# Side-chain replacements in a minibinder for a virulence factor domain-containing protein

The starting design is an 86-residue minibinder that rests a helix, with neighboring loops and strands, against its target, a virulence factor domain-containing protein from Alphaproteobacteria (possibly one domain of it). All structures here are modeled, so every effect on binding is a prediction, not a measurement.

Target sequence: MQVTIIYWRDIPSQVVSGTGRKKSKIMLSDRFQEAIDMAAMRDKSHESSDYLEGWRKENLSEFDETAEDITASVASGLEAKFDDELLRSFVTNGGWETR

Starting binder: QNDRDKPIRTLAVSERDGVWTVEVEQGRRRDRFEVRISEEDGAPVVTVVEVASGEAWRYRLRRDRDLDRDLKMAAARAAAHYFLMQ

Along the binder's helix, Leu71, Ala74 and Ala78 cover the target's Trp55, while His81, Tyr82 and Met85 meet the region around its Asp37 and Tyr51. The binder's Val46, Tyr59 and Leu61 gather around the target's Leu52, and salt bridges lie nearby. This design is the current lead until a mutant outdoes it.

## 1. A79L

What happens when the binder's helical Ala79 grows to leucine?

Prediction: The replacement is predicted to be tolerated, leaving the current lead in place. Alanine only grazes the target's Leu52, whereas leucine packs against it, and the binder's Asp70 gains a salt bridge to the target's Lys25. However, the target's Gln33 loses its hydrogen bond with the binder's Arg77 and its packing with His81. These gains and losses may cancel.

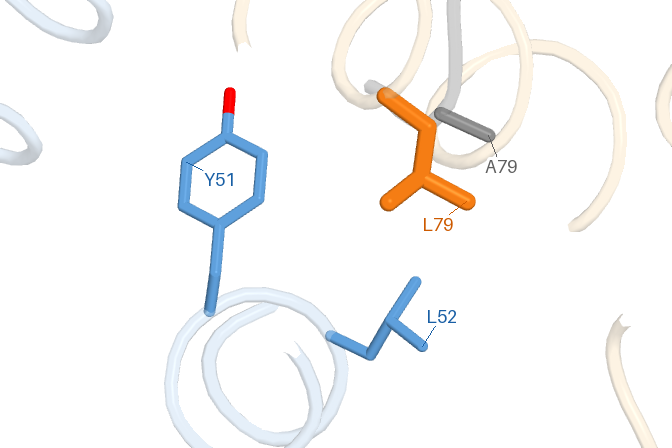
A79L near the target's Tyr51 and Leu52, with the old side chain gray, the new one orange and target residues blue. Here and below, any dashes link polar atoms that lie close in one sampled model; some don't hold up in repeat predictions, and the text doesn't count them.

## 2. Y82Q/L84V

How does the binder fare with glutamine for Tyr82 and valine for Leu84, both in its helix?

Prediction: This pair is predicted to be severely damaging, and the mutant cannot be placed reliably. Tyr82 normally packs against the target's Ser48 and Tyr51 and hydrogen-bonds to the Ser48 backbone. Leu84 has no lasting target contact, but valine generally suits helices less well. Neither replacement can be singled out.

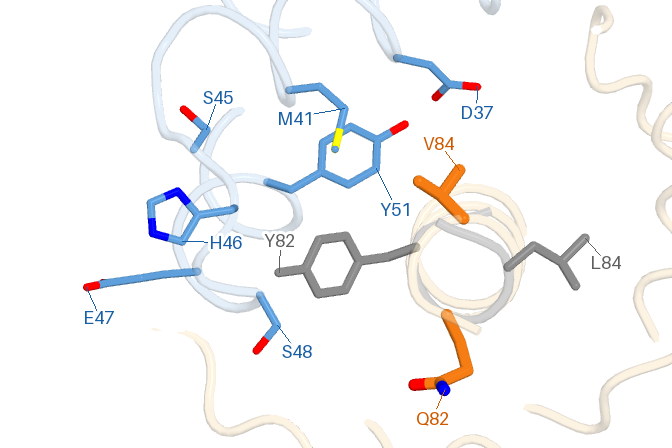
Y82Q/L84V overlaid on the earlier pose, near the target's His46, Ser48 and Tyr51.

## 3. R65W/R77H

What follows when two binder arginines become tryptophan and histidine?

Prediction: The mutant is expected to be a weaker binder. In its loop, Arg65 forms a salt bridge with the target's Glu53 and hydrogen bonds to the Glu53 and Trp55 backbone; tryptophan offers only packing, on Leu52 and Glu53. In the helix, His77 touches the target's Gln33 without arginine's hydrogen bond. The binder's Asp70 also loses its salt bridge to the target's Lys57. The combined polar losses may be responsible.

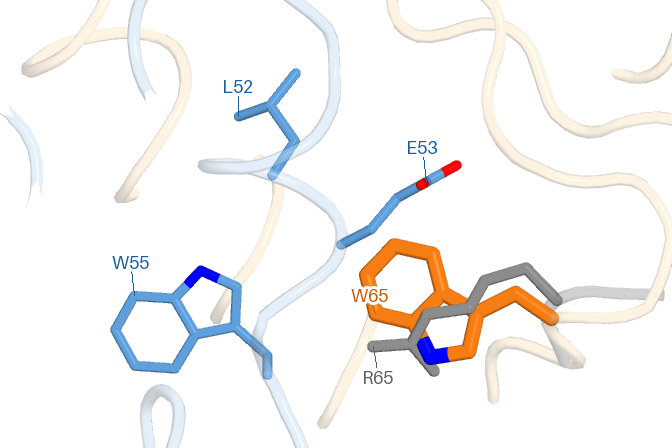
R65W beside the target's Leu52, Glu53 and Trp55.

## 4. Y59F/R62W

What is the effect of phenylalanine at the binder's strand position 59 and tryptophan at loop position 62?

Prediction: Together they are predicted to diminish binding. Without tyrosine's hydroxyl, Phe59 keeps the target's Leu52 but loses Ser48. Trp62 preserves arginine's packing and backbone hydrogen bond with the target's Glu53, but its neutral ring cannot form the salt bridge. The binder's Arg65 also stops packing there. A new backbone hydrogen bond from the binder's Arg60 to the target's Ser49 apparently fails to compensate.

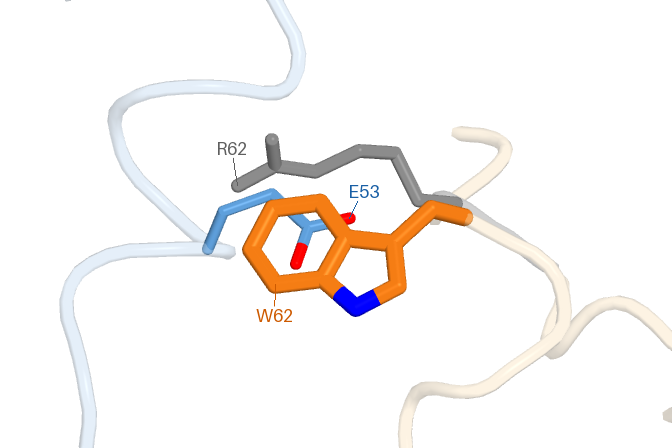
R62W beside the target's Glu53.

## 5. I8V/R60K/D68F

How do valine for Ile8, lysine for Arg60 and phenylalanine for Asp68 affect the binder?

Prediction: The trio is predicted to be very harmful, with no dependable bound arrangement. Ile8, in a loop, and Arg60, on a strand, merely brush the target's Asp37 and Ser49, respectively. The loop residue Asp68 packs and pairs with the target's Lys57, so removing its charge is the likeliest cause, though it is not tested alone.

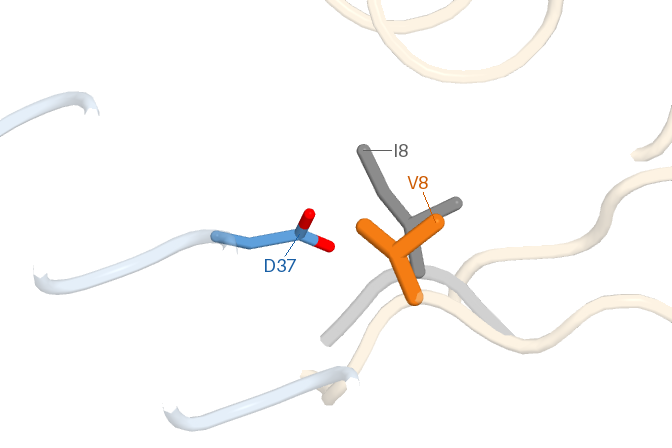
I8V overlaid on the earlier pose, near the target's Asp37.

## 6. R62N/Y82I/M85S

What if the binder's Arg62, Tyr82 and Met85 all become smaller?

Prediction: A much weaker binder is expected, and its position is uncertain. Asn62 lacks the charge to pair with the target's Glu53, and Ile82 has no side-chain donor for the Ser48 backbone. Ser85 is probably too short to replace methionine against the target's Asp37, Met41 and Tyr51. Any of these could contribute.

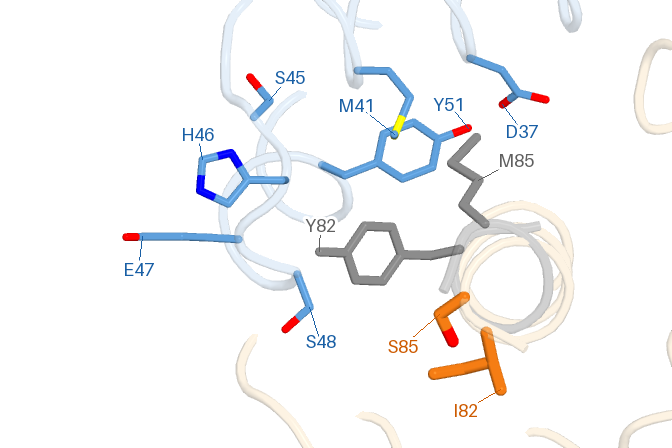
M85S and Y82I overlaid on the earlier pose, near the target's Asp37, Met41, Ser48 and Tyr51.

## 7. R62K/R65V/R77K

What comes of exchanging three binder arginines for two lysines and a valine?

Prediction: The combination is predicted to be damaging. Lys62 keeps only the backbone hydrogen bond to the target's Glu53, and Val65 makes no consistent contact, so both salt bridges to Glu53 disappear. Lys77 leaves the target's Gln33 and barely reaches Met27. Lysine retains the charge but evidently does not reproduce the contacts of arginine's longer, broader side chain.

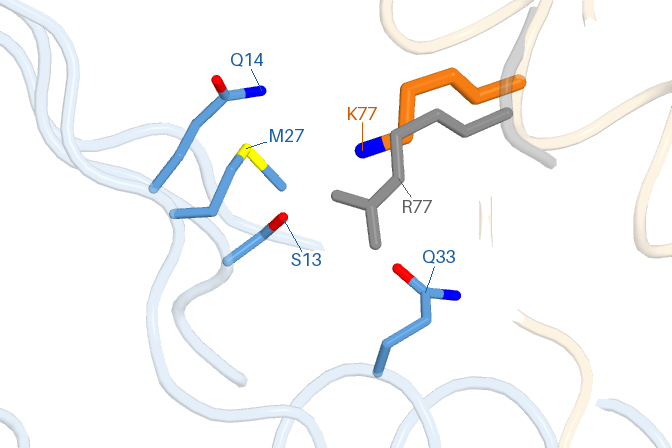
R77K near the target's Gln14, Met27 and Gln33.

## 8. L71Q

What does glutamine do in place of the binder's helical Leu71?

Prediction: This single replacement is predicted to diminish binding sharply, leaving no convincing complex. Leucine packs against the target's Trp55, Arg56 and Lys57. An aromatic ring and the hydrocarbon stems of long side chains favor a nonpolar neighbor, so the cost plausibly comes from burying a polar amide.

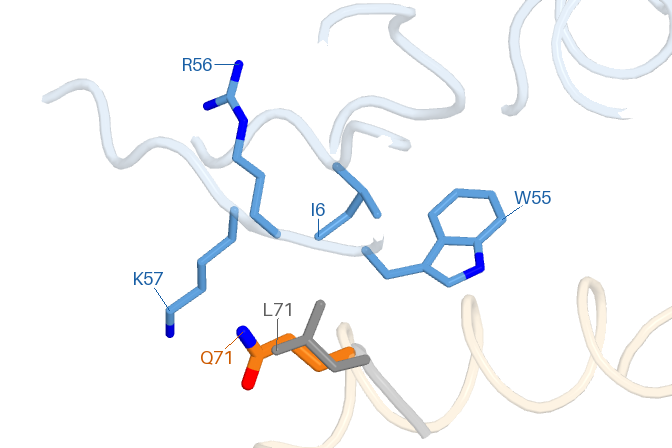
L71Q among the target's Ile6, Trp55, Arg56 and Lys57.

## 9. A74F

How does phenylalanine compare with alanine at the binder's helix position 74?

Prediction: It is predicted to be harmful, and the mutant's placement is unreliable. Alanine's methyl group already sits against the target's Trp55. A large ring probably has too little room there and keeps the helix from seating closely.

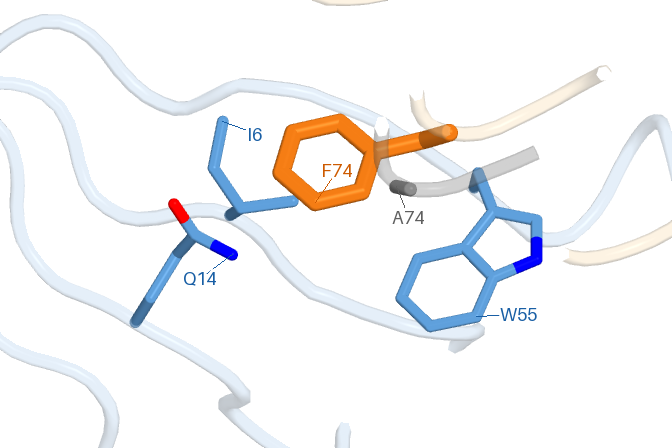
A74F near the target's Ile6, Gln14 and Trp55.

## 10. R65M/M73H/A75N

What results from methionine in the binder's loop, with histidine and asparagine in its helix?

Prediction: The set is predicted to boost binding and becomes the current lead. Met65 gives up arginine's polar bonds but still packs on the target's Glu53, so those bonds are dispensable here. His73 packs against the target's Met27, whereas methionine only skimmed Gln14 and Lys25. Asn75 lightly touches the target's Trp55 as well as Leu52. The new packing may help, but credit cannot be divided.

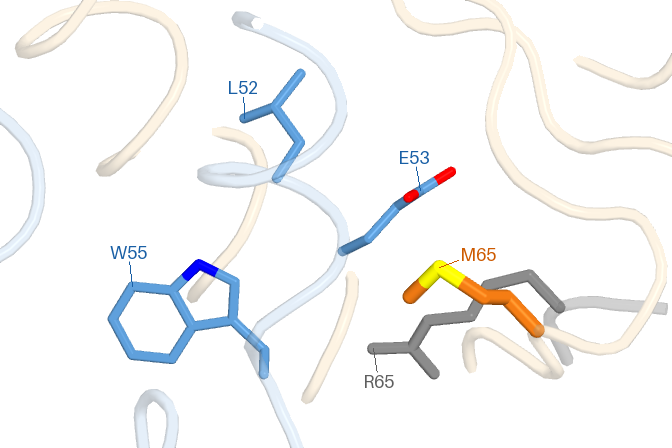
R65M beside the target's Leu52, Glu53 and Trp55.

## 11. H73V/H81Y

What happens when two histidines in the binder's helix become valine and tyrosine?

Prediction: The mutant is expected to be a far weaker binder, with no settled position. Valine may be too short to reach the target's Met27 as His73 does. His81 packs on the target's Gln33 and Asp37 and hydrogen-bonds to Asp37; the longer tyrosine would put its donor elsewhere. Their separate effects are unknown.

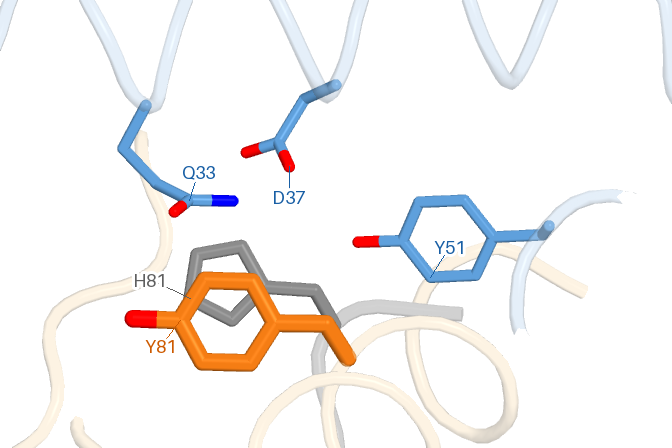
H81Y near the target's Gln33, Asp37 and Tyr51.

## 12. F33Y

What is the effect of adding a hydroxyl to Phe33, on a binder strand?

Prediction: The replacement is predicted to be highly damaging, and no trustworthy complex emerges. Phe33 has no persistent target contact, so the interface does not explain this. The hydroxyl may disturb the binder's own packing.

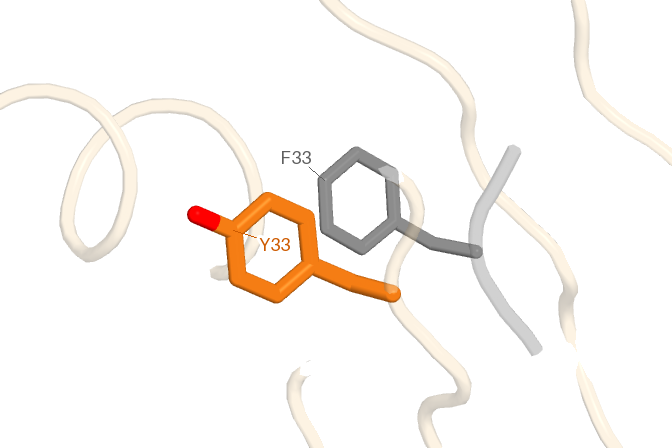
F33Y, with no target residue close enough to draw.

## 13. R62D/R77W

How does the binder respond to aspartate for Arg62 and tryptophan for Arg77?

Prediction: These replacements are predicted to diminish binding greatly, leaving the binder's location in doubt. Asp62 would set a negative charge against the target's Glu53, turning attraction into repulsion. In the current lead, Arg77 packs on the target's Met27 and Gln33 and hydrogen-bonds to Gln33, a fit that rigid tryptophan may not match. Either could be at fault.

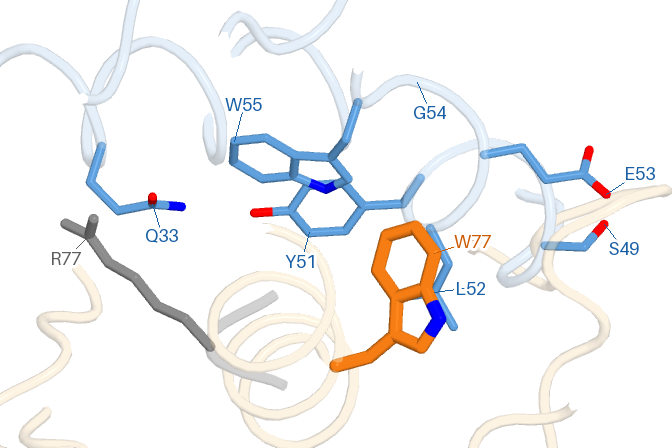
R77W overlaid on the earlier pose, with the target's Gln33, Tyr51 and Trp55 among the residues drawn.

## 14. V48I/H73E

What follows from isoleucine at the binder's strand position 48 and glutamate at helix position 73?

Prediction: The pair is predicted to be advantageous and is carried forward as the current lead. Glu73 trades histidine's packing on the target's Met27 for a salt bridge with Lys25, a plausible source of the gain. Binder position 48 has no regular target contact before or after, though it could act through the fold. Meanwhile, the binder's Tyr82 loses hydrogen bonds to the backbone of the target's His46 and Ser48.

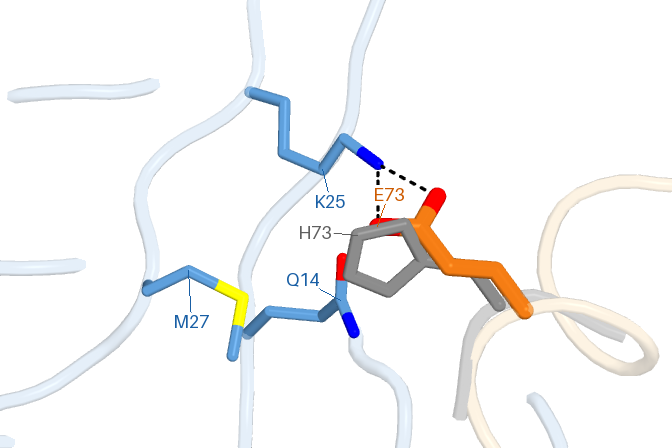
H73E near the target's Gln14, Lys25 and Met27.

## 15. Y82Q

What does glutamine alone do at the binder's helix position 82?

Prediction: This mutant is expected to be a much stronger binder and becomes the current lead. Tyrosine now only packs, on the target's Ser48 and Tyr51. Glutamine's flexible amide hydrogen-bonds to the target's His46 and Ser48 backbone while packing on His46 and Tyr51, which probably drives the gain. The target's His46 also gains packing from the binder's Met85 and a backbone hydrogen bond from Gln86, and the binder's Tyr59 reaches the target's Ser49. Mutant 2's result may therefore reflect L84V or its different background.

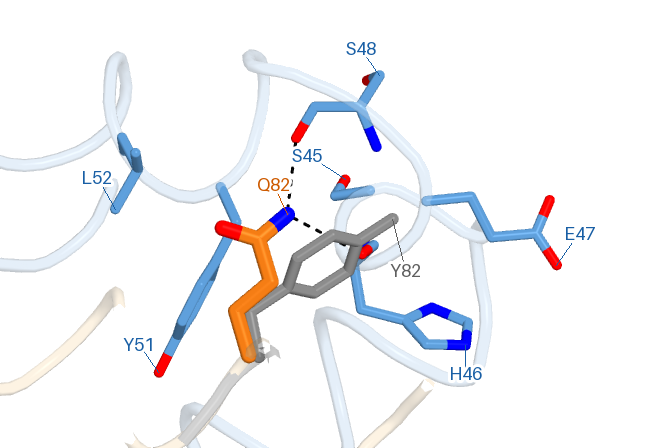
Y82Q beside the target's His46, Ser48 and Tyr51.

## 16. W57R

What changes when the binder's Trp57, on a strand, becomes arginine?

Prediction: The replacement is predicted to be harmless but no improvement, so the current lead stays. Neither side chain holds a contact with the target, which may explain why such different chemistry matters so little.

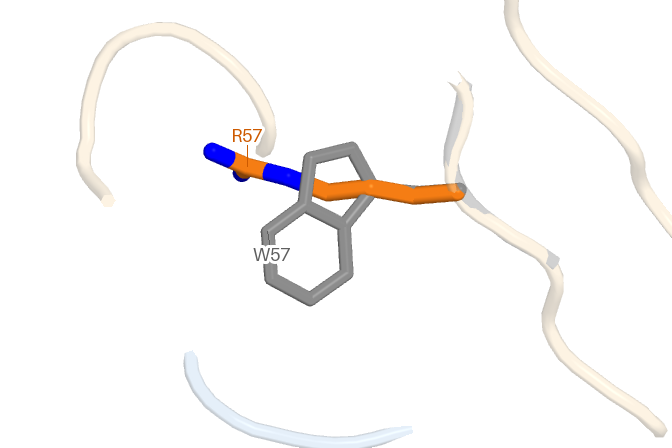
W57R, with no target residue near enough to show.

## The best design

Mutant 15 is the best overall, carrying V48I/R65M/M73E/A75N/Y82Q relative to the start. Its interface is modeled confidently, and it is expected to be a far stronger binder than the starting design.

Final binder: QNDRDKPIRTLAVSERDGVWTVEVEQGRRRDRFEVRISEEDGAPVVTIVEVASGEAWRYRLRRDMDLDRDLKEANARAAAHQFLMQ

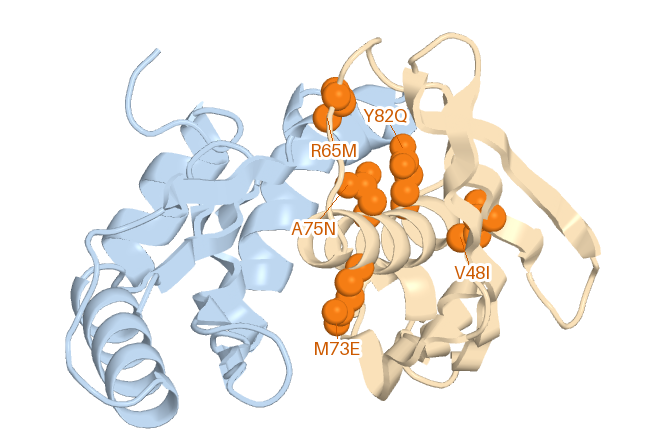
The final complex, with the target pale blue, the binder pale orange and side chains that differ from the start as orange spheres.

## What this target wants

The predictions favor a close, nonpolar fit over the target's Trp55, with leucine at binder position 71 and a small side chain at 74. The binder's Val46, Tyr59 and Leu61 cover the target's Leu52, while Ala78 and Met85 pack against its Tyr51. The clearest single gain comes from glutamine at binder position 82, bonding to the target's His46 and Ser48 backbone.

Around this center, the predictions favor complementary charges: the binder's Asp68, Asp70 and Glu73 facing the target's Lys57, Lys23 and Lys25, and its Arg9 and Arg62 facing the target's Asp30, Glu34 and Glu53. Methionine is acceptable at binder position 65. The binder's Arg62, Asp68, Arg77, His81 and Met85 seem worth keeping, though each is replaced only in combinations.

The models argue against a polar amide at binder position 71, a bulky ring at 74 and tyrosine at 33, even though that last position lies away from the interface.